The site on the cobalamin biosynthesis protein from Actinoplanes sp. TFC3 posed a mixed chemical problem. Nonpolar side chains lay beside charges of both signs and loops with exposed backbone groups, so a binder had to cover greasy surface without leaving polar atoms stripped of water and unpaired.

Target sequence: MSFYLGIGARSGVLITELEQAVAALELTEVAGVGTLDRRGFLMEAFAAGRGGPLLLFSQAELAQVRTPGVVLRTGAPSVAEASALLAAGPGARLVVPKRPFARVTVAVAERSL

Starting design, an 86-residue minibinder: PLLKKIKKIYKRLYKYLKKKGVSKKRLKRFKKIFKKVARRMLAQYAGKEDFSDEEINSIVKKIGINALARFLDELFGYDDDDDDDY

Predicted structure:
Amino acid sequence: MSFYLGIGARSGVLITELEQAVAALELTEVAGVGTLDRRGFLMEAFAAGRGGPLLLFSQAELAQVRTPGVVLRTGAPSVAEASALLAAGPGARLVVPKRPFARVTVAVAERSL
Amino acid sequence: PLLKKIKKIYKRLYKYLKKKGVSKKRLKRFKKIFKKVARRMLAQYAGKEDFSDEEINSIVKKIGINALARFLDELFGYDDDDDDDY
């Protein structure tokens, strides 16, 4: 069973805030981390500290993602939810819907099968 | 202690950026960013006085990495807080 983490973040986020948001999910492990490709140097540093793969998605890729019950606000889905689903691959399901923590939003998707 | 190592990492990063040609104006901005990151991150440990050497090194490294990454994000225009959902 493979879980994929999706992360969105606001300006000024701390790497420790990213770590705390993930810790609050109480997952034993994740197979990968997805985020927006222009989240910059901080997300790269966070992923490197975890030792796992960072999967970057363009805004166009994230915009194509649909989930049951997700409502697009300005034509763009949640970065956390969309990147988690894209990272987990086709047929993935959202097992933890977006969850905000200060300047971080996290979500978890489960890979199909 | 912890504060001494934080000051040392700041001085090391400041010298590095200066050597790379970062302007005096941007070095002043880096100092502000570093101070803010350090203050916010240390607040997460308020009341804790029992740090192992590993914990100290980890905290100091995270402050340095975070401050540098945030400075670079600002410099390249990645640090945008207008998005409602990231």
């Amino acid at each position: 069973m493979s879980f994929y983490l999706g992360i969105g973040a606001r300006s000024g986020v701390l790497i420790t805030e990213l770590e705390q948001a993930v810790a609050a999910l109480e997952l034993t492990e994740v197979a990968g981390v997805g985020t927006l490709d222009r989240r910059g140097f901080l997300m790269e540093a966070f992923a490197a500290g975890r030792g796992g793969p960072l999967l970057l998605f363009s805004q166009a890729e994230l915009a194509q993602v649909r989930t049951p019950g997700v409502v697009l606000r300005t034509g763009a889905p949640s970065v956390a939810e969309a990147s988690a689903l894209l990272a987990a691959g086709p047929g993935a399901r959202l097992v933890v819907p977006k969850r905000p923590f200060a300047r971080v939003t996290v979500a978890v998707a489960e890979r199909s099968l | 202690p912890l504060l001494k190592k934080i000051k040392k990492i700041y001085k090391r990063l400041y010298k590095y950026l200066k050597k790379k040609g970062v302007s005096k104006k941007r070095l002043k901005r880096f100092k502000k960013i570093f101070k803010k990151v350090a203050r916010r991150m240390l607040a997460q440990y308020a009341g804790k006085e029992d740090f192992s050497d590993e914990e100290i090194n980890s905290i100091v490294k995270k402050i340095g990495i975070n401050a540098l990454a945030r400075f670079l994000d600002e410099l390249f225009g990645y640090d945008d807080d207008d998005d409602d959902d990231y």

The structures and binding effects described here are plausible, but all were computed and none measured.

The binder initially met the target with its second and third helices and an aspartate-rich tail. Each variant was built on the current lead, at first the starting design, and its changes were kept only if it was predicted to bind better. Residues belong to the binder unless assigned to the target.

## Variant 1: A69M/D73G

In the third helix, Ala69 lay against target Phe41 and Leu42, and Asp73 hydrogen-bonded to their backbone. Carrying A69M/D73G, the binder was predicted to bind far less readily than the current lead. It could not be placed reliably, leaving new contacts unknown. Methionine may have crowded the site, while glycine removed a hydrogen-bond acceptor and tends to loosen helices.

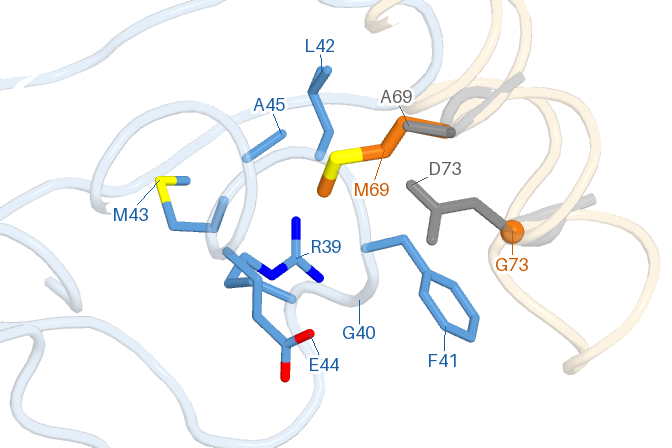
A69M/D73G near target Phe41 and Leu42, with old side chains gray, new ones orange and target residues blue. Here and below, any dashes link polar atoms that lie close in one sampled model; the discussion ignores those that don't recur across predictions.

## Variant 2: K62Y/Y86L

Lys62, in the third helix, formed a salt bridge with target Glu19, and the terminal Tyr86 rested on target Ala9 and Arg10. As long as K62Y/Y86L was included, the binder was expected to underperform the current lead. Its position was uncertain. Losing either the charge pair or the terminal ring could have been responsible.

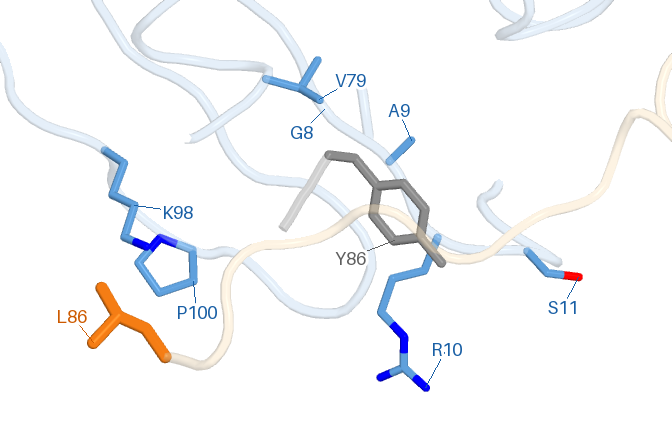
Y86L near target Ala9 and Arg10.

## Variant 3: R40I/A69W

Arg40, in the second helix, paired with target Glu17 and hydrogen-bonded to the target Gly12 backbone, though close to the like-charged target Arg103. Ala69 touched target Phe41 and Leu42. By the model's reckoning, R40I/A69W was a much weaker binder than the current lead. No dependable complex emerged. Isoleucine could make neither polar interaction, and tryptophan was probably too bulky.

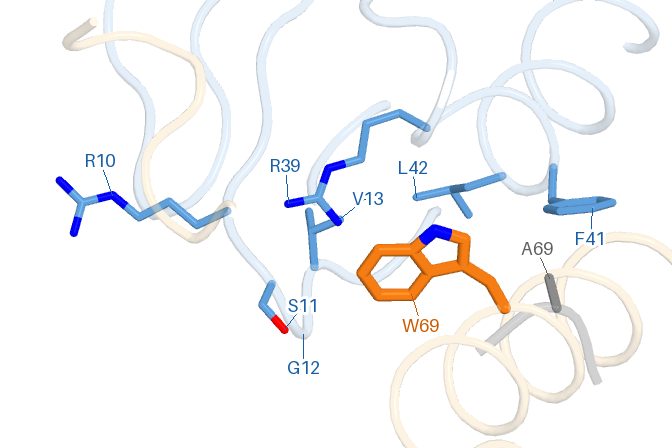
A69W near target Phe41 and Leu42.

## Variant 4: K62S/N66S

Lys62 paired with target Glu19. One turn along, Asn66 touched target Leu14 and Ile15 and hydrogen-bonded to the latter's backbone. With K62S/N66S in place, the modelled binder appeared to underperform the current lead. The interface was unresolved. Serine can still hydrogen-bond but cannot form a salt bridge, making position 62 a plausible source of the loss.

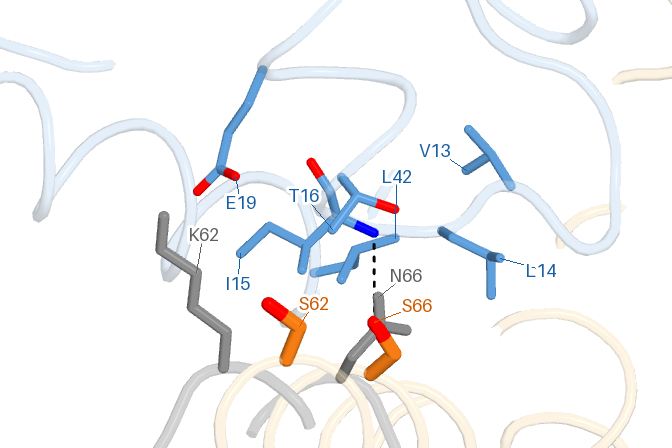
K62S/N66S near target Leu14, Ile15 and Glu19.

## Variant 5: N66Q/D85T

Asn66 engaged the target Ile15 backbone, while Asp85 in the tail hydrogen-bonded to target Ser78 and paired with target Lys98. N66Q/D85T was predicted to be highly unfavorable for binding, and gave no trustworthy arrangement. Glutamine's extra methylene may have pushed the amide past its partner, and threonine lacked the charge to complement lysine.

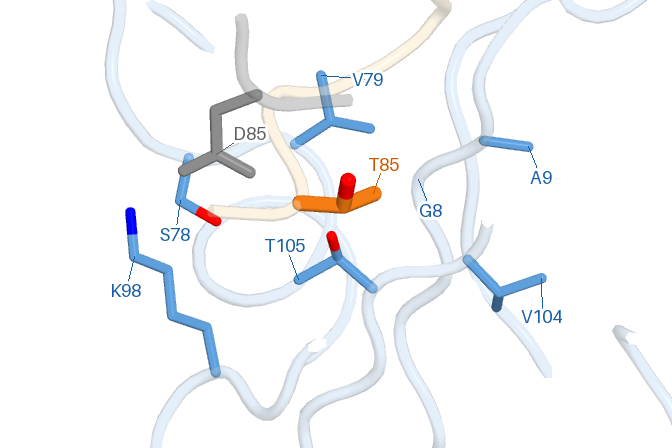
D85T near target Ser78 and Lys98.

## Variant 6: D73H/D81S

Asp73 accepted hydrogen bonds from the backbone of target Phe41 and Leu42, and Asp81 in the tail touched target Ser11. Given D73H/D81S, the binder was computed to engage the target much less readily. Its placement was doubtful. A compact carboxylate suits neighboring backbone NH groups, an arrangement that a largely neutral histidine ring probably could not reproduce.

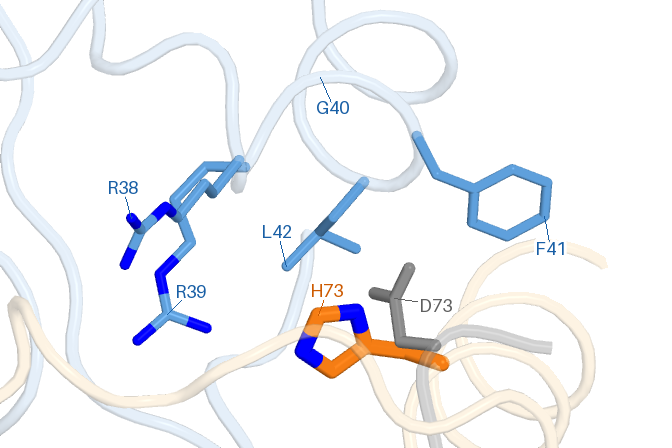
D73H near target Gly40, Phe41 and Leu42.

## Variant 7: M41Q/D85Y

Met41, in the second helix, rested on target Thr16, and Asp85 engaged target Ser78 and Lys98. So long as it carried M41Q/D85Y, the binder was expected to fall far behind the current lead. New contacts could not be assigned. Both a more polar residue at 41 and a second removal of the Asp85 charge were possible causes.

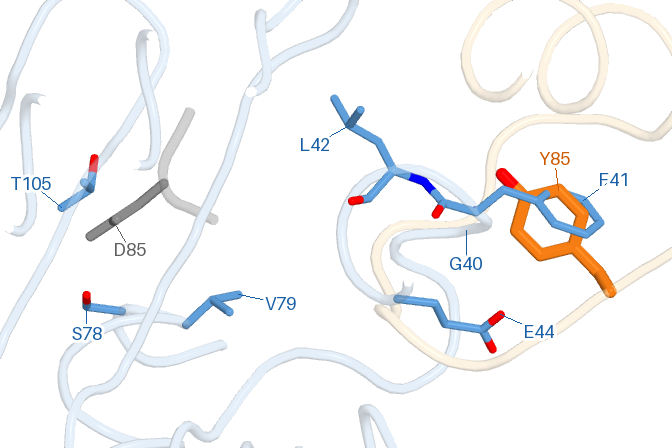
D85Y with target Phe41, Ser78 and Val79.

## Variant 8: V37P/A69L

Val37, in the second helix, contacted target Leu14, and Ala69 faced target Phe41 and Leu42. The model rated V37P/A69L a far weaker binder than the current lead and found no convincing fit. Proline may have distorted the helix, and leucine, although chemically suited to those nonpolar neighbors, may have lacked room.

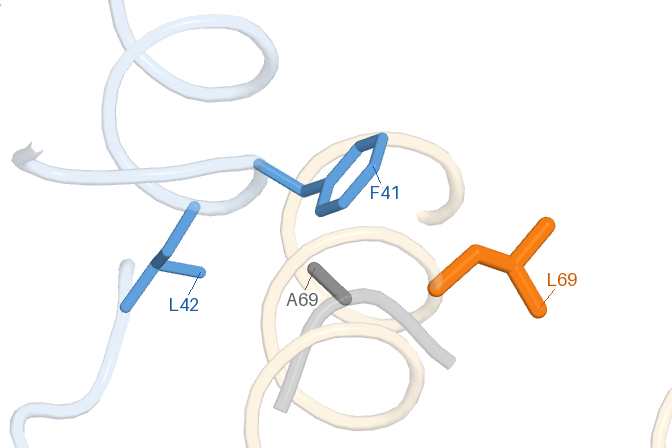
A69L near target Phe41 and Leu42.

## Variant 9: N66W/D80H

Asn66 sat against target Leu14 and Ile15, whereas Asp80 in the tail only grazed target Ser11. With N66W/D80H present, predicted binding fell well short of the current lead. The complex was poorly defined. A large indole where a short side chain had met the target backbone seemed the likelier cause, though the tail also lost a charge.

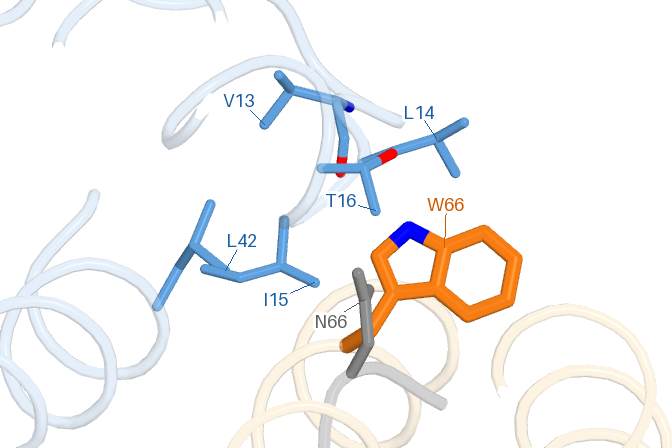
N66W near target Leu14 and Ile15.

## Variant 10: Q44M/R70N

Gln44, in the second helix, hydrogen-bonded to target Thr16, and Arg70, in the third, lay over target Gly12. Q44M/R70N was computed to be strongly unfavorable for binding. No clear binding mode remained. Methionine is a poor partner for a hydroxyl, and asparagine may have been too short to cover the glycine.

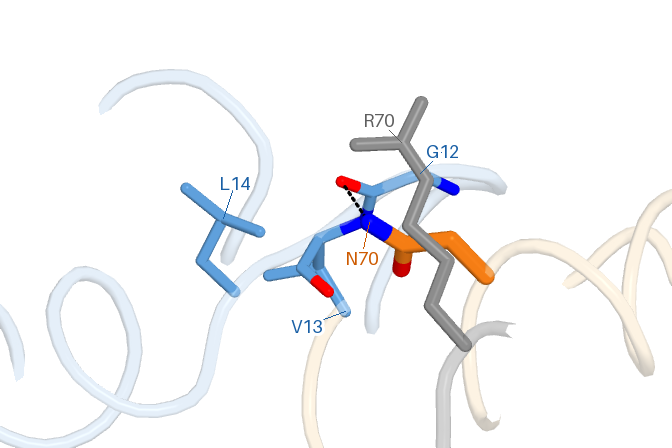
R70N near target Gly12 and Val13.

## Variant 11: M41Y/D79N

Met41 touched target Thr16, and Asp79 in the tail hydrogen-bonded to target Ser11. Bearing M41Y/D79N, the binder was predicted to bind far less readily and could not be positioned with confidence. A rigid ring may have fitted worse than flexible methionine. Asparagine could in principle keep the hydrogen bond, but removed a charge near an arginine-bearing target loop.

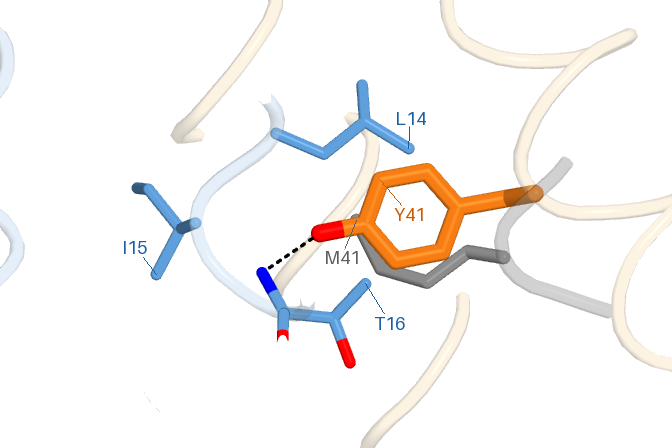
M41Y near target Leu14 and Thr16.

## Variant 12: A69Q/Y78D

Ala69 contacted target Phe41 and Leu42, while Tyr78, early in the tail, lay across target Arg38, Gly40 and Phe41. Provided A69Q/Y78D was included, the binder was expected to trail the current lead widely. Its orientation was uncertain. Glutamine put a longer, polar group against nonpolar surface, and aspartate gave up the ring's broad contact.

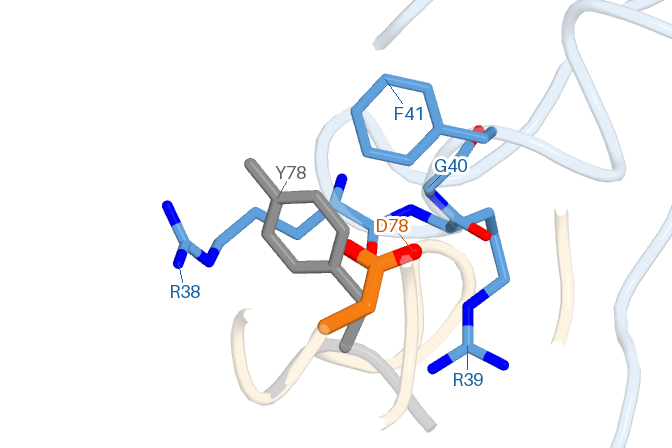
Y78D near target Arg38, Gly40 and Phe41.

## Variant 13: M41Q/Y86F

Met41 rested on target Thr16, and Tyr86 on target Ala9 and Arg10. In the model's estimate, M41Q/Y86F was a much poorer binder than the current lead. No reliable interface was obtained. Every replacement of Met41 had accompanied a large loss, suggesting that its nonpolar flexibility mattered, although the missing tyrosine hydroxyl could have contributed.

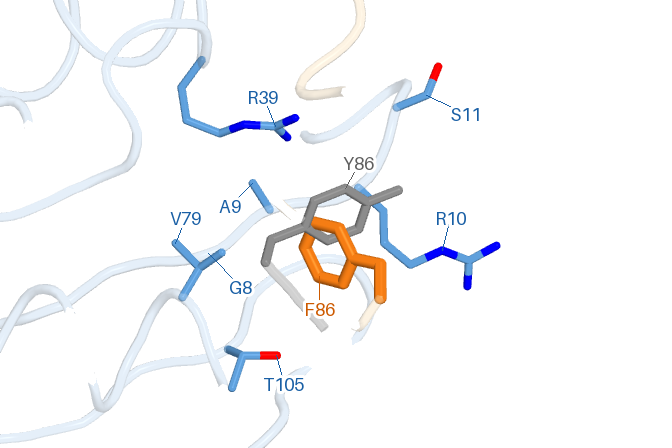
Y86F near target Ala9 and Arg10.

## Variant 14: K62F/F76V

Lys62 paired with target Glu19, and Phe76, late in the third helix, met target Phe41. With K62F/F76V in place, the modelled binder appeared to underperform the current lead by a wide margin. Its contacts were indeterminate. Removing both a salt bridge and a contact between aromatic rings probably weakened two separate parts of the interface.

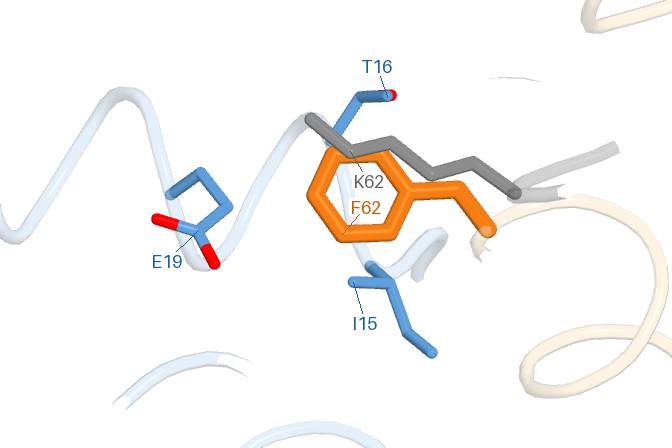
K62F near target Ile15 and Glu19.

## Variant 15: A69Q/Y78R

Ala69 and Tyr78 both touched target Phe41, with the tyrosine also reaching target Arg38. A69Q/Y78R was predicted to be very unfavorable for binding, with no credible placement. Arginine may have been repelled by target Arg38. However, both charges at 78 had now fared badly alongside A69Q, so crowding at 69 or loss of the ring could explain both results.

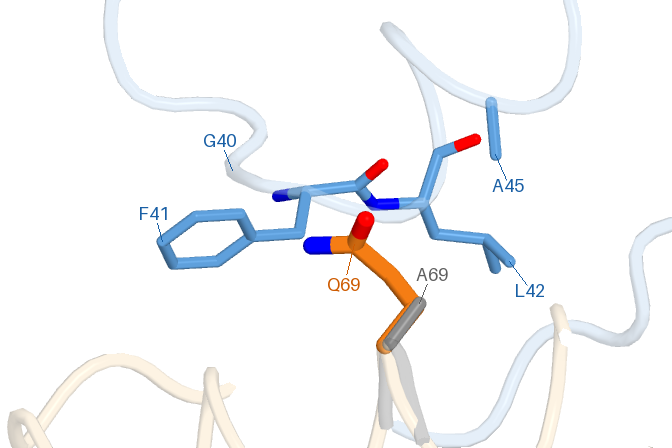
A69Q near target Phe41, Leu42 and Ala45.

## Variant 16: R70Y/Y86F

Arg70 lay over target Gly12, and Tyr86 against target Ala9 and Arg10. Carrying R70Y/Y86F, the binder was predicted to bind more readily, and it became the current lead.

Tyr70 kept the contact with target Gly12, reached target Leu42, and hydrogen-bonded to the backbone of target Gly12 and Val13. Phe86 left the tyrosine's site and only brushed target Thr74, while Asp85 gained contact with target Thr105. Glycine leaves backbone accessible to a flat ring with a polar tip, so Tyr70 was the likelier source of the gain, though neither change was tested alone.

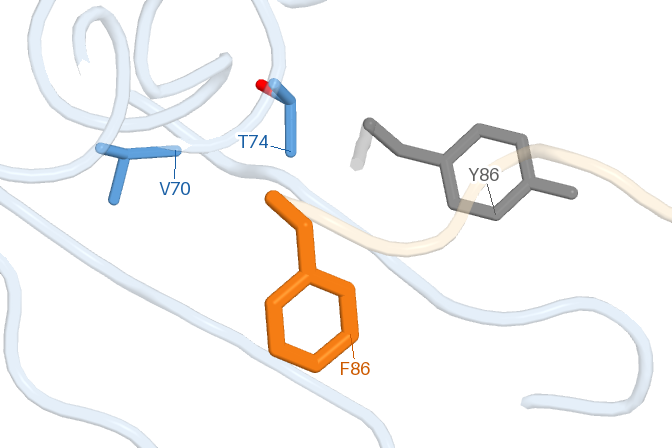
Y86F with target Val70 and Thr74.

## Variant 17: Q44L/N66S

Gln44 had been seen hydrogen-bonding to target Thr16, and Asn66 to the target Ile15 backbone. As long as Q44L/N66S was included, the binder was expected to lag far behind the current lead, which stayed in place. No firm geometry emerged. Leucine, like methionine earlier, could not replace the amide at 44, which may have left the target's hydroxyl unpaired.

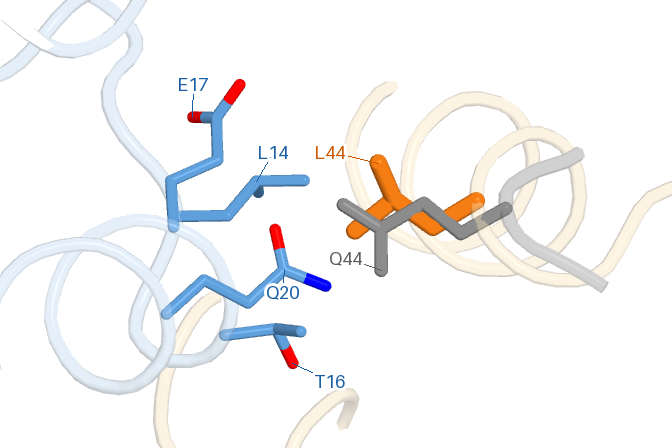
Q44L near target Thr16 and Glu17.

## Variant 18: N66S/F86Y

Asn66 touched target Leu14 and Ile15, and Phe86 made only glancing contact with target Thr74. By the model's reckoning, N66S/F86Y was a far stronger binder than the current lead, which it replaced.

Ser66 kept the contact with target Leu14 and the hydrogen bond to the target Ile15 backbone. The restored Tyr86 hydrogen-bonded to the target Ala9 backbone and nestled against target Ala9, Arg10, Arg103, Val104 and Thr105. Val37, Lys62 and Ile65 gained contacts with target Leu14, Ile15 and Ala45, respectively. Tyr70, however, lost both hydrogen bonds and its contact with target Leu42.

The terminal hydroxyl probably anchored the tail, and the smaller serine may have let the helix settle closer, but their contributions could not be separated. This result also suggested that the earlier losses with N66S owed more to the accompanying K62S and Q44L.

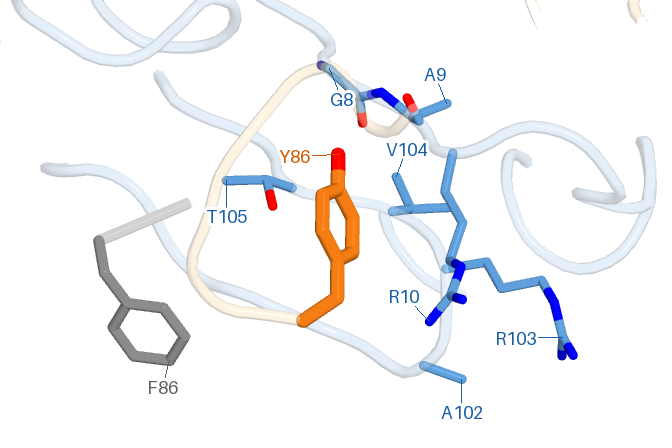
F86Y near target Ala9, Arg10, Arg103, Val104 and Thr105.

## Variant 19: K62L/Y70N

Lys62 touched target Ile15 and paired with target Glu19, while Tyr70 covered target Gly12. With K62L/Y70N in place, predicted binding fell far below that of the current lead, and both changes were dropped. The binder's location was uncertain. Leucine sacrificed the salt bridge, as had every replacement at 62, and asparagine again may have covered too little of the loop.

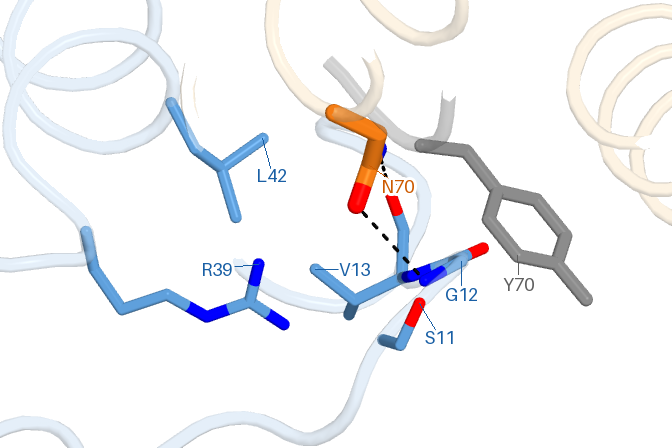
Y70N near target Gly12 and Val13.

## What the predictions favored

Variant 18 was the best design overall. It differed from the start only by N66S/R70Y, was predicted to bind far better, and had a confidently modelled interface.

Final design: PLLKKIKKIYKRLYKYLKKKGVSKKRLKRFKKIFKKVARRMLAQYAGKEDFSDEEINSIVKKIGISALAYFLDELFGYDDDDDDDY

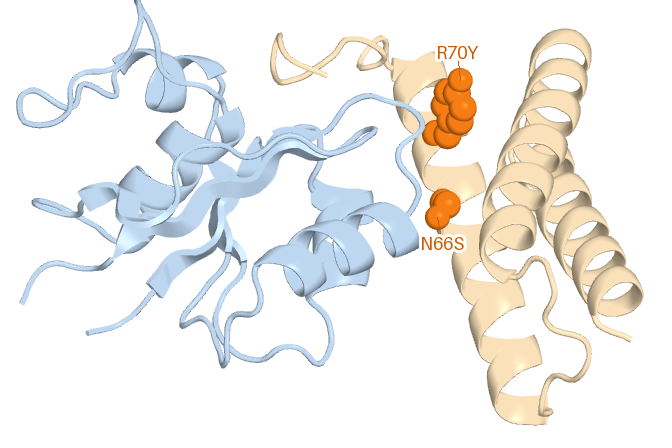
The final complex, with the target pale blue, the binder pale orange and the side chains changed by N66S/R70Y as orange spheres.

Because changes came in pairs and the losing variants gave no dependable structures, preferences at single positions remain inferences.

Along the target stretch from Gly12 to Glu19, the predictions favored nonpolar Val37 and Met41 against target Leu14, and matched polar partners: Arg40 for target Glu17, Gln44 for target Thr16 and Lys62 for target Glu19. Position 66 suited a short hydrogen-bonding side chain, and position 70 a tyrosine over target Gly12. Against target Phe41 and Leu42, alanine was preferred at 69, where every larger residue accompanied a large predicted loss.

The target's basic loops favored an acidic partner. In the final model, Asp73, Asp80, Asp81 and Asp82 formed salt bridges among target Arg10, Arg38 and Arg39, and Asp85 paired with target Lys98. Tyr78 lay on target Arg38, and Tyr86 supplied both a ring and a hydroxyl at target Ala9. The predictions argued against bulk at 66 and 69, proline or glycine in the contacting helices, nonpolar replacements for paired polar residues, and removal of the aspartates that faced the target.